# An antibody Fv against a YchJ-like NTF2-like domain

Our target is the YchJ-like middle NTF2-like domain-containing protein from Chloroflexota.

Target sequence: MKLCPCHSGEPYQTCCQPYHNGQPPPTPEALMRSRYAAYALGKVGYVLKTEHPDSPRLKTDVAAFRKDLKWFCEHTEFVGLHILKQATTSLEQATVTFHAVLIQDGRDASFTERSLFEKVNGRWLYVKPVTGRAWGA

Starting Fv, with heavy (H:) and light (L:) chains each numbered sequentially: VH: EVKLEESGAELVRPGASVTLSCAASGYSFTRYRIHWVKQPPVGGLEWIGTLFPGSGDTAYNQNFKGRATLTADKSSSTAYMELRSLTSEDSAVYYCTRAPLNPMSPSGYNYIDYWGQGTSVTVSS VL: DIQMTQSPSSLSASLGGKVTITCQSSQDVYKQLGWYQHKPGKGPRLLIHYASFLEPDIPSRFSGSGSGRDYSFSISNLEPEDTATYYCLQYFNTPWTFGAGTKLELK

Nothing here is measured in a lab: every structure and every outcome is a computer prediction.

## CDR-H3 and the target's helices

We begin in CDR-H3 with H:Pro103 to Leu, which outperforms the starting design in silico by a wide margin. Proline rests against the target's Leu69 and Phe72, with a backbone hydrogen bond to Arg57. Leucine keeps all that, reaches the target's Asp68 and adds a backbone hydrogen bond to Tyr39. Elsewhere, L:Asn93 gains a bond to the target's Val130 backbone. Leucine probably covers this helical surface better, and unlike proline it has a backbone NH to offer. This mutant becomes the current lead.

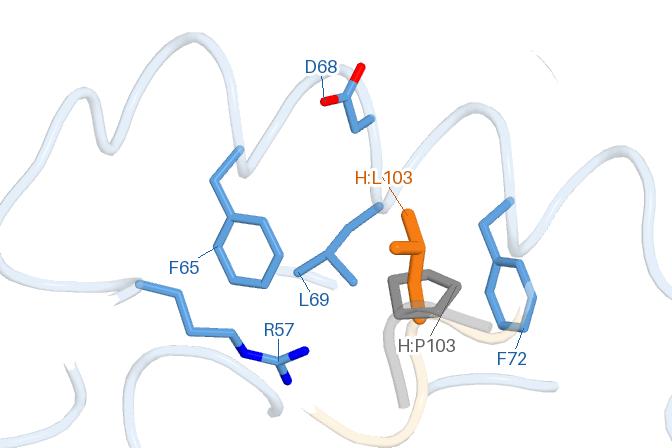
H:Pro103 to Leu, with the old side chain gray, the new one orange, and target residues Arg57, Phe65, Asp68, Leu69 and Phe72 blue. The close-ups each come from a single predicted structure, whose polar contacts are dashed; only those that persist from model to model count as bonds in the text.

Now take H:Arg31 to Gly in CDR-H1, with H:Leu103 to Asn and H:Gly108 to Pro in CDR-H3. The result is a large predicted loss. In the lead, H:Arg31 leans on the target's Trp71, H:Leu103 covers Leu69 and Phe72, and H:Gly108 grazes Glu113 and Pro129. The mutant cannot be placed reliably, so we have no new contacts to read. Removing nonpolar contact and stiffening the loop are both plausible causes.

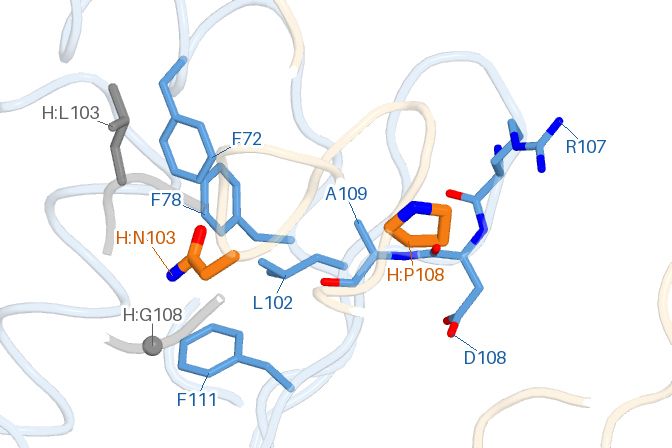
H:Leu103 to Asn and H:Gly108 to Pro, laid onto the earlier pose, near target residues Phe72, Leu102, Asp108 and Phe111.

## The target's Asp108 loop and adjoining strand

Next we pair H:Tyr114 to Ile, at the end of CDR-H3, with L:Phe53 to Trp in CDR-L2. This mutant underperforms the current lead in silico. The tyrosine only brushes the target's Arg107, and isoleucine makes no lasting contact. Tryptophan sits more firmly on the target's Asp108 than phenylalanine does, while H:Phe52 comes away from Asp68. These small shifts don't clearly explain the result.

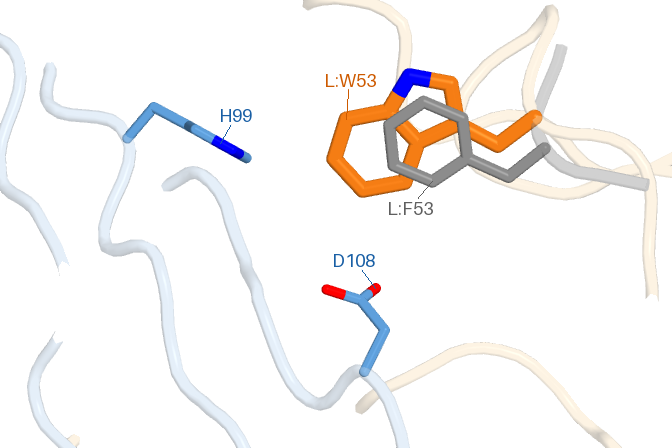
L:Phe53 to Trp beside target residues His99 and Asp108.

Changing only H:Ser105 to Tyr, in CDR-H3, brings a large predicted loss. Serine hydrogen-bonds to the target's Glu113. Tyrosine lies against Glu113 and Phe111, but that bond is gone. Both side chains carry a hydroxyl, so the likely issue is reach: serine holds it close to the backbone, where the carboxylate can meet it.

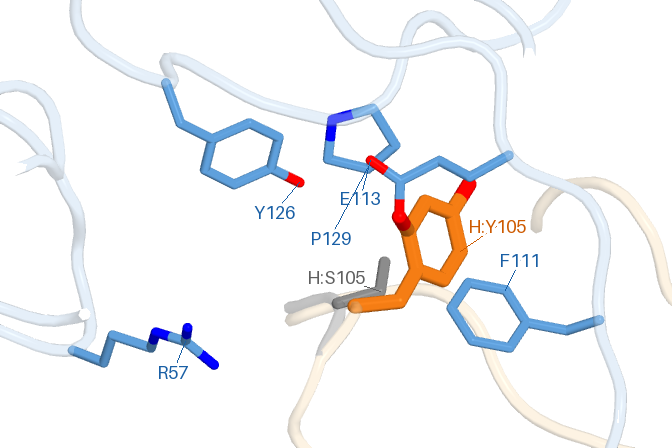
H:Ser105 to Tyr among target residues Arg57, Phe111, Glu113, Tyr126 and Pro129.

What about H:Leu101 to His and H:Tyr111 to Gly in CDR-H3, with L:Gln32 to Thr in CDR-L1? Together they underperform heavily in silico. H:Leu101 lies on the target's Trp71 and Phe72 and bonds through its backbone to Gln104; histidine hardly meets that surface. Glycine gives up the tyrosine's hydrogen bond to the target's Asp108 backbone. Threonine, shorter than glutamine, loses the Thr112 backbone bond and the contact with Phe111. Any of these could matter.

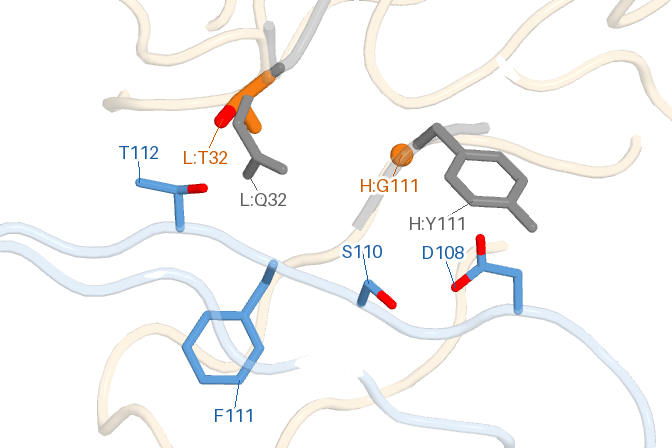
L:Gln32 to Thr and H:Tyr111 to Gly along target residues Asp108, Ser110, Phe111 and Thr112.

## The aromatic pocket and the Pro129 edge

Consider H:Gly54 to Tyr in CDR-H2, plus H:Met104 to Tyr and H:Asn110 to Trp in CDR-H3. We get a large predicted loss. H:Tyr54 finds new contacts around the target's Phe65, and H:Trp110 trades a bond to the Ala109 backbone for one to Ser110. H:Met104 nestles among the target's Tyr36, Tyr39, Phe72, Phe78, Leu102 and Phe111; tyrosine reaches Phe98 but leaves Phe78 and Leu102. H:Leu101 also loses its bond to Gln104. Perhaps flexible methionine fits this pocket better than a rigid ring, though the mutations aren't separated.

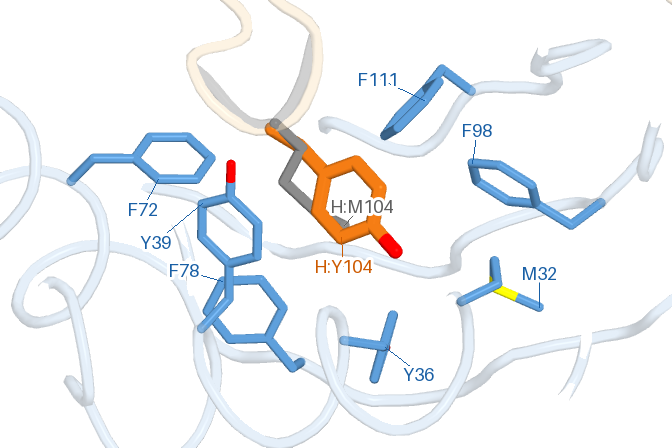
H:Met104 to Tyr among target residues Tyr36, Tyr39, Phe72, Phe78, Phe98 and Phe111.

Now combine H:Pro100 to Ser and H:Pro106 to Ala in CDR-H3 with L:Tyr30 to Phe in CDR-L1. In silico, this mutant underperforms by a long way, and the pose shifts. H:Pro106 touches the target's Arg57, Tyr126 and Pro129; alanine keeps Tyr126 and bonds to it through the backbone. H:100 moves from grazing the target's Gln104 to grazing Trp135, and L:30 from Leu84, Thr97 and Thr112 to Pro56 and Lys59. The bonds from L:Gln32 and L:His49 break. We can't tell which mutation drives the movement.

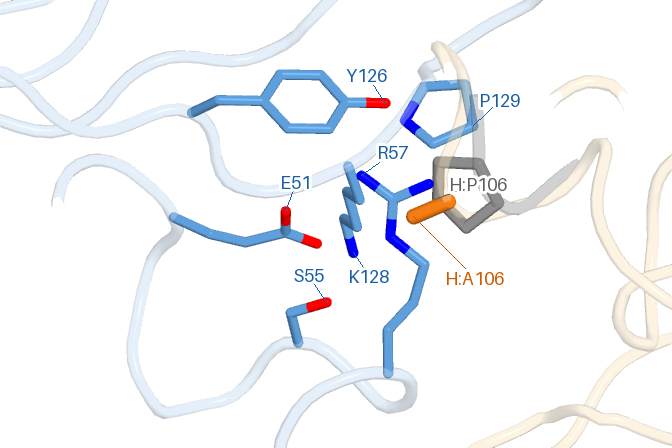
H:Pro106 to Ala near target residues Arg57, Tyr126, Lys128 and Pro129.

One position along CDR-H3, H:Ser107 to Tyr makes essentially no predicted difference. Serine skims the target's Pro129, and tyrosine settles against it. There seems to be room for a ring here without much reward, so we keep serine.

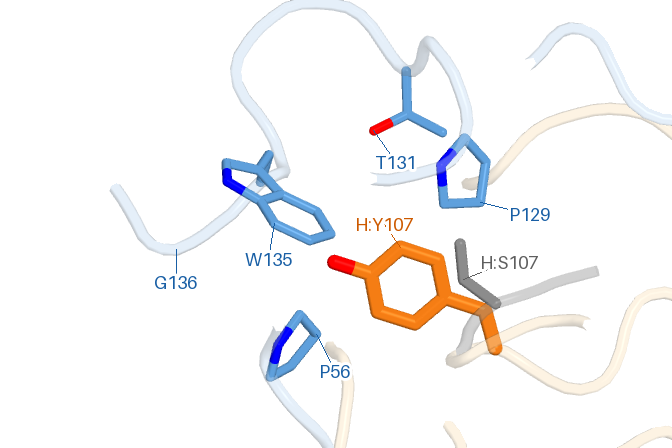
H:Ser107 to Tyr near target residues Pro56, Pro129, Thr131 and Trp135.

Staying in CDR-H3, we try H:Pro100 to Ala, H:Asn102 to Leu and H:Asn110 to Tyr. The predicted loss is large, and the antibody adopts a different pose. H:100 loses its faint contact with the target's Gln104. H:102 leaves Phe111 for the fringes of Pro129 and Trp135, and H:110 bonds to Asp68 instead of the Ala109 backbone. The asparagines may help shape the loop, but that is only an inference.

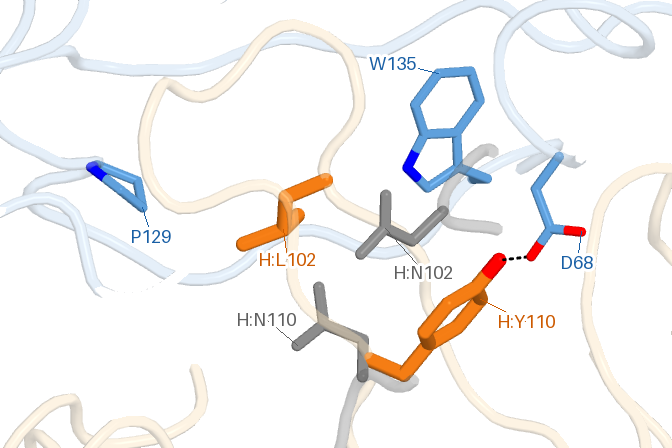
H:Asn102 to Leu and H:Asn110 to Tyr, with the old binder laid onto the new pose, near target residues Asp68, Pro129 and Trp135.

## The base of CDR-H3 and the light chain

Here we make H:Pro100 to Arg in CDR-H3, L:Phe53 to Tyr in CDR-L2 and L:Asn93 to Asp in CDR-L3. The mutant outperforms the current lead in silico. Where proline only grazes the target's Gln104, arginine hydrogen-bonds to its backbone and lies along Arg107, despite their like charges. L:Tyr53 closes onto the target's Asp108. L:Asp93 stays on Thr131 but drops the Val130 backbone bond. The new contacts along the target's loop may outweigh that loss, though no mutation can be credited alone. All three go forward in the new lead.

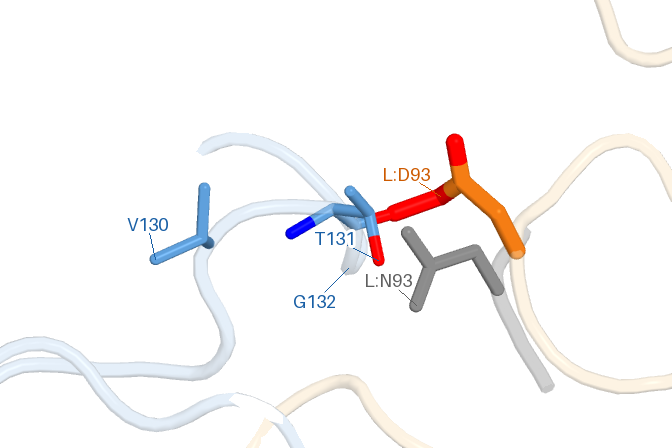
L:Asn93 to Asp beside target residues Val130, Thr131 and Gly132.

On that background, H:Leu103 to Phe and H:Tyr111 to Leu in CDR-H3, with L:Glu55 to Gln in CDR-L2, give a large predicted loss. Phenylalanine keeps leucine's contacts and adds the target's Phe65, while L:55 remains at the fringe of Arg107. But H:Leu111 has no hydroxyl, and the bond to the target's Asp108 backbone disappears, as does H:Arg100's bond to Gln104. A weakened hold on that loop is a reasonable suspect.

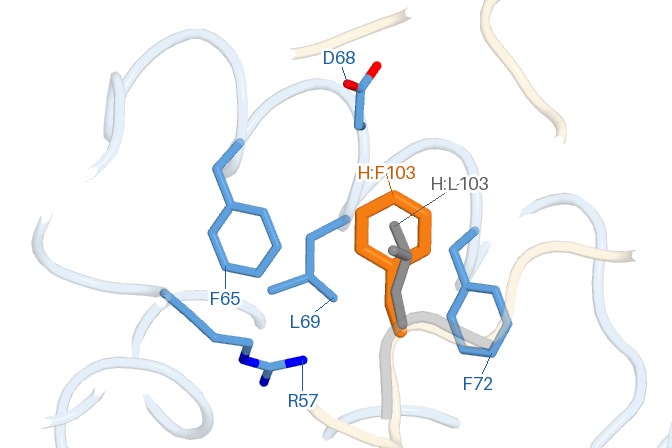
H:Leu103 to Phe against target residues Arg57, Phe65, Asp68, Leu69 and Phe72.

Then comes H:Asn102 to Met in CDR-H3, with L:His49 to Arg in the framework. This pair underperforms markedly in silico. Methionine touches the target's Phe111 just as asparagine does. Arginine turns histidine's hydrogen bond with the target's Asp108 into a salt bridge, while L:Tyr53 slips off that aspartate. The contacts don't account for so large a drop, and a new salt bridge evidently guarantees nothing.

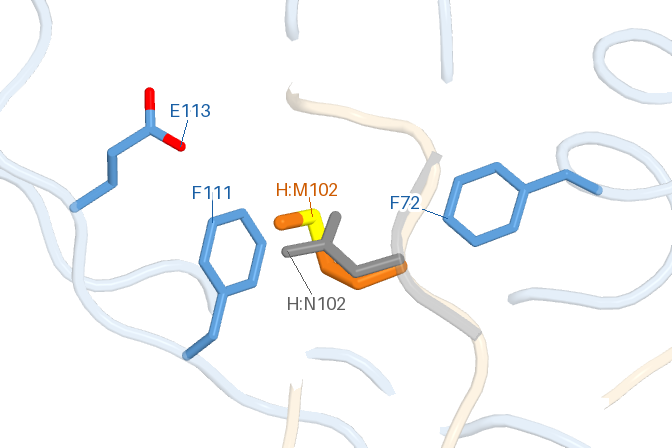
H:Asn102 to Met near target residues Phe72, Phe111 and Glu113.

Suppose we make H:Arg31 to Ala and reverse two earlier mutations, with H:Leu103 to Pro and L:Tyr53 to Phe. A large predicted loss follows. Alanine forfeits the salt bridge that H:Arg31 makes with the target's Asp68 in this lead, and the contact with Trp71. Proline gives up Asp68 and the Tyr39 bond, while L:53 moves from the target's Asp108 to Arg107. Heavy-chain bonds to Gln104 and Asp105 also vanish. Our first mutant suggests that proline bears part of the blame.

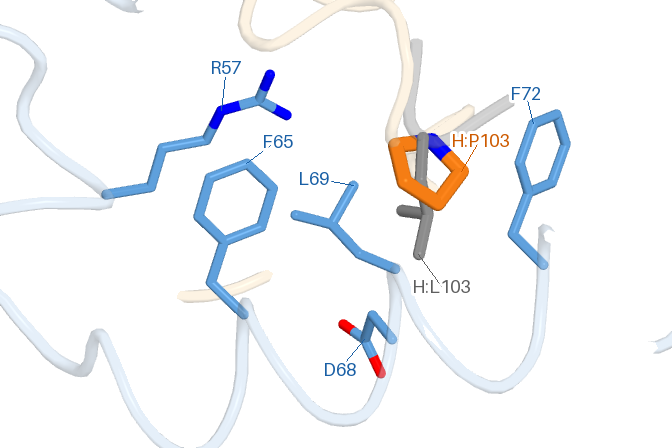
H:Leu103 to Pro facing target residues Arg57, Phe65, Asp68, Leu69 and Phe72.

## CDR-H2, the flanks of CDR-H3 and CDR-L1

In CDR-H2, H:Ala59 to Gln comes out about level with the current lead in silico. Neither side chain stays in touch with the target, which probably explains the indifference. Alanine remains.

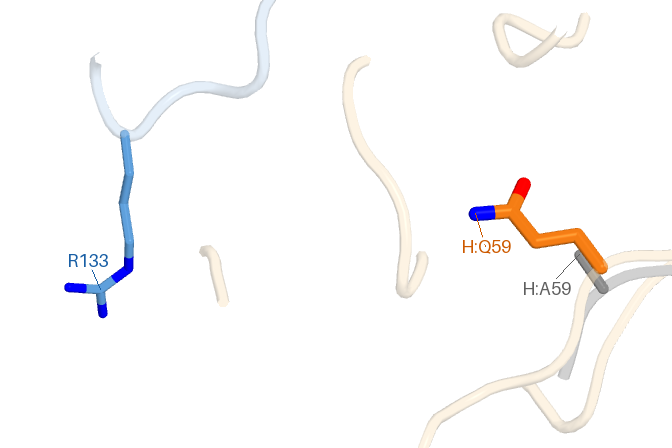
H:Ala59 to Gln, with target residue Arg133.

Now take H:Thr58 to Trp in CDR-H2, with H:Leu101 to Met and H:Gly108 to Trp in CDR-H3. These produce a large predicted loss. Threonine makes no regular contact, whereas H:Trp58 reaches the target's Arg133 and Ala137. Methionine keeps Phe72 and adds Trp71, but loses the backbone bond to Gln104. H:108 goes from skimming Pro129 to skimming Arg133. The missing bond could matter, as could the loss of glycine's flexibility.

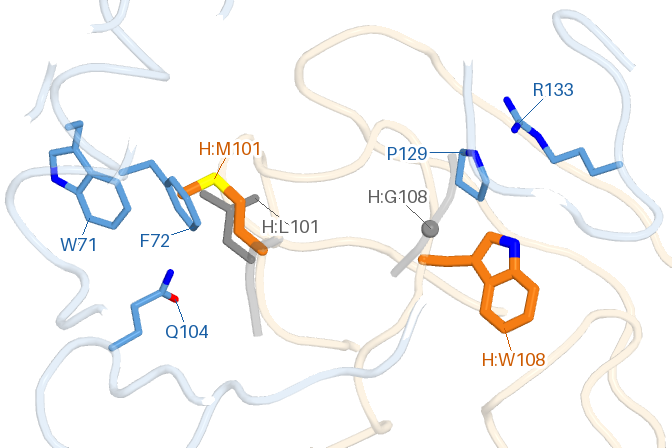
H:Leu101 to Met and H:Gly108 to Trp, with target residues Trp71, Phe72, Gln104, Pro129 and Arg133.

We turn to H:Pro106 to Ala in CDR-H3, paired with L:Tyr30 to Ile in CDR-L1. This is a predicted gain. Alanine sheds proline's contacts with the target's Arg57, Lys128 and Pro129, but stays on Tyr126 and adds a backbone hydrogen bond to it. Isoleucine keeps the target's Thr112 and exchanges Thr97 for Glu113. H:Ser105 gains a backbone bond to Arg57, and H:Met104 regains contact with Leu102. The loop may seat better, but the same alanine appeared in a mutant with a large predicted loss, so context matters. Both mutations are kept.

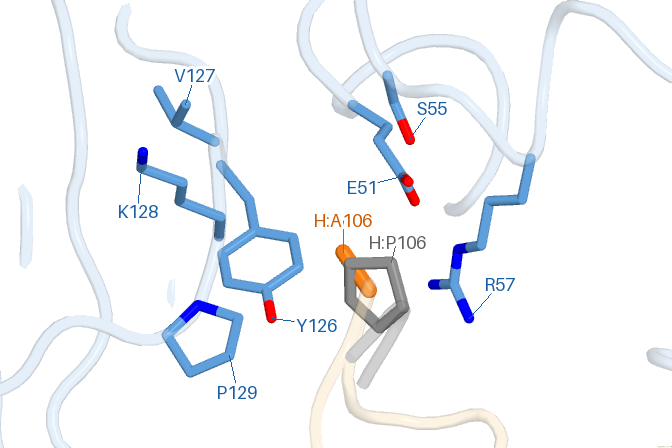
H:Pro106 to Ala near target residues Arg57, Tyr126, Val127, Lys128 and Pro129.

## The whole interface

That mutant is our best overall, far outperforming the start in silico with a confidently predicted interface. It carries H:Arg100, H:Leu103, H:Ala106, L:Ile30, L:Tyr53 and L:Asp93.

Final sequence: VH: EVKLEESGAELVRPGASVTLSCAASGYSFTRYRIHWVKQPPVGGLEWIGTLFPGSGDTAYNQNFKGRATLTADKSSSTAYMELRSLTSEDSAVYYCTRARLNLMSASGYNYIDYWGQGTSVTVSS VL: DIQMTQSPSSLSASLGGKVTITCQSSQDVIKQLGWYQHKPGKGPRLLIHYASYLEPDIPSRFSGSGSGRDYSFSISNLEPEDTATYYCLQYFDTPWTFGAGTKLELK

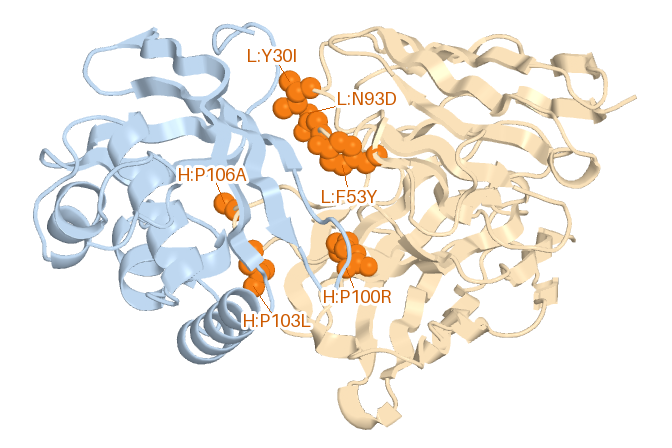
The final complex, with the target pale blue, the binder pale orange and the side chains that differ from the start as orange spheres.

So what does this target want? The predictions favor a CDR-H3 that brings nonpolar side chains to its aromatic surface: H:Leu101 on Phe72, H:Leu103 on Leu69 and Phe72, and flexible H:Met104 in the pocket around Tyr36 and Phe111. Backbone hydrogen bonds to the target's Tyr39, Arg57, Gln104 and Tyr126 accompany them.

Around that core, they favor well-placed polar groups. Small H:Ser105 meets the target's Glu113, and H:Arg31 pairs with Asp68. H:Arg100, H:Asn110, H:Tyr111, L:His49 and L:Gln32 bond along the target's stretch from Gln104 to Thr112.

The clearest things to avoid, in these predictions, are proline at H:103 and a bulky ring at H:105. Replacing H:Asn102, H:Gly108 or H:Tyr111 also looks risky, although that evidence comes only from combined mutations. Extra bulk at H:59 or H:107 brings no predicted benefit, and added contacts seem to count for little when existing hydrogen bonds are lost.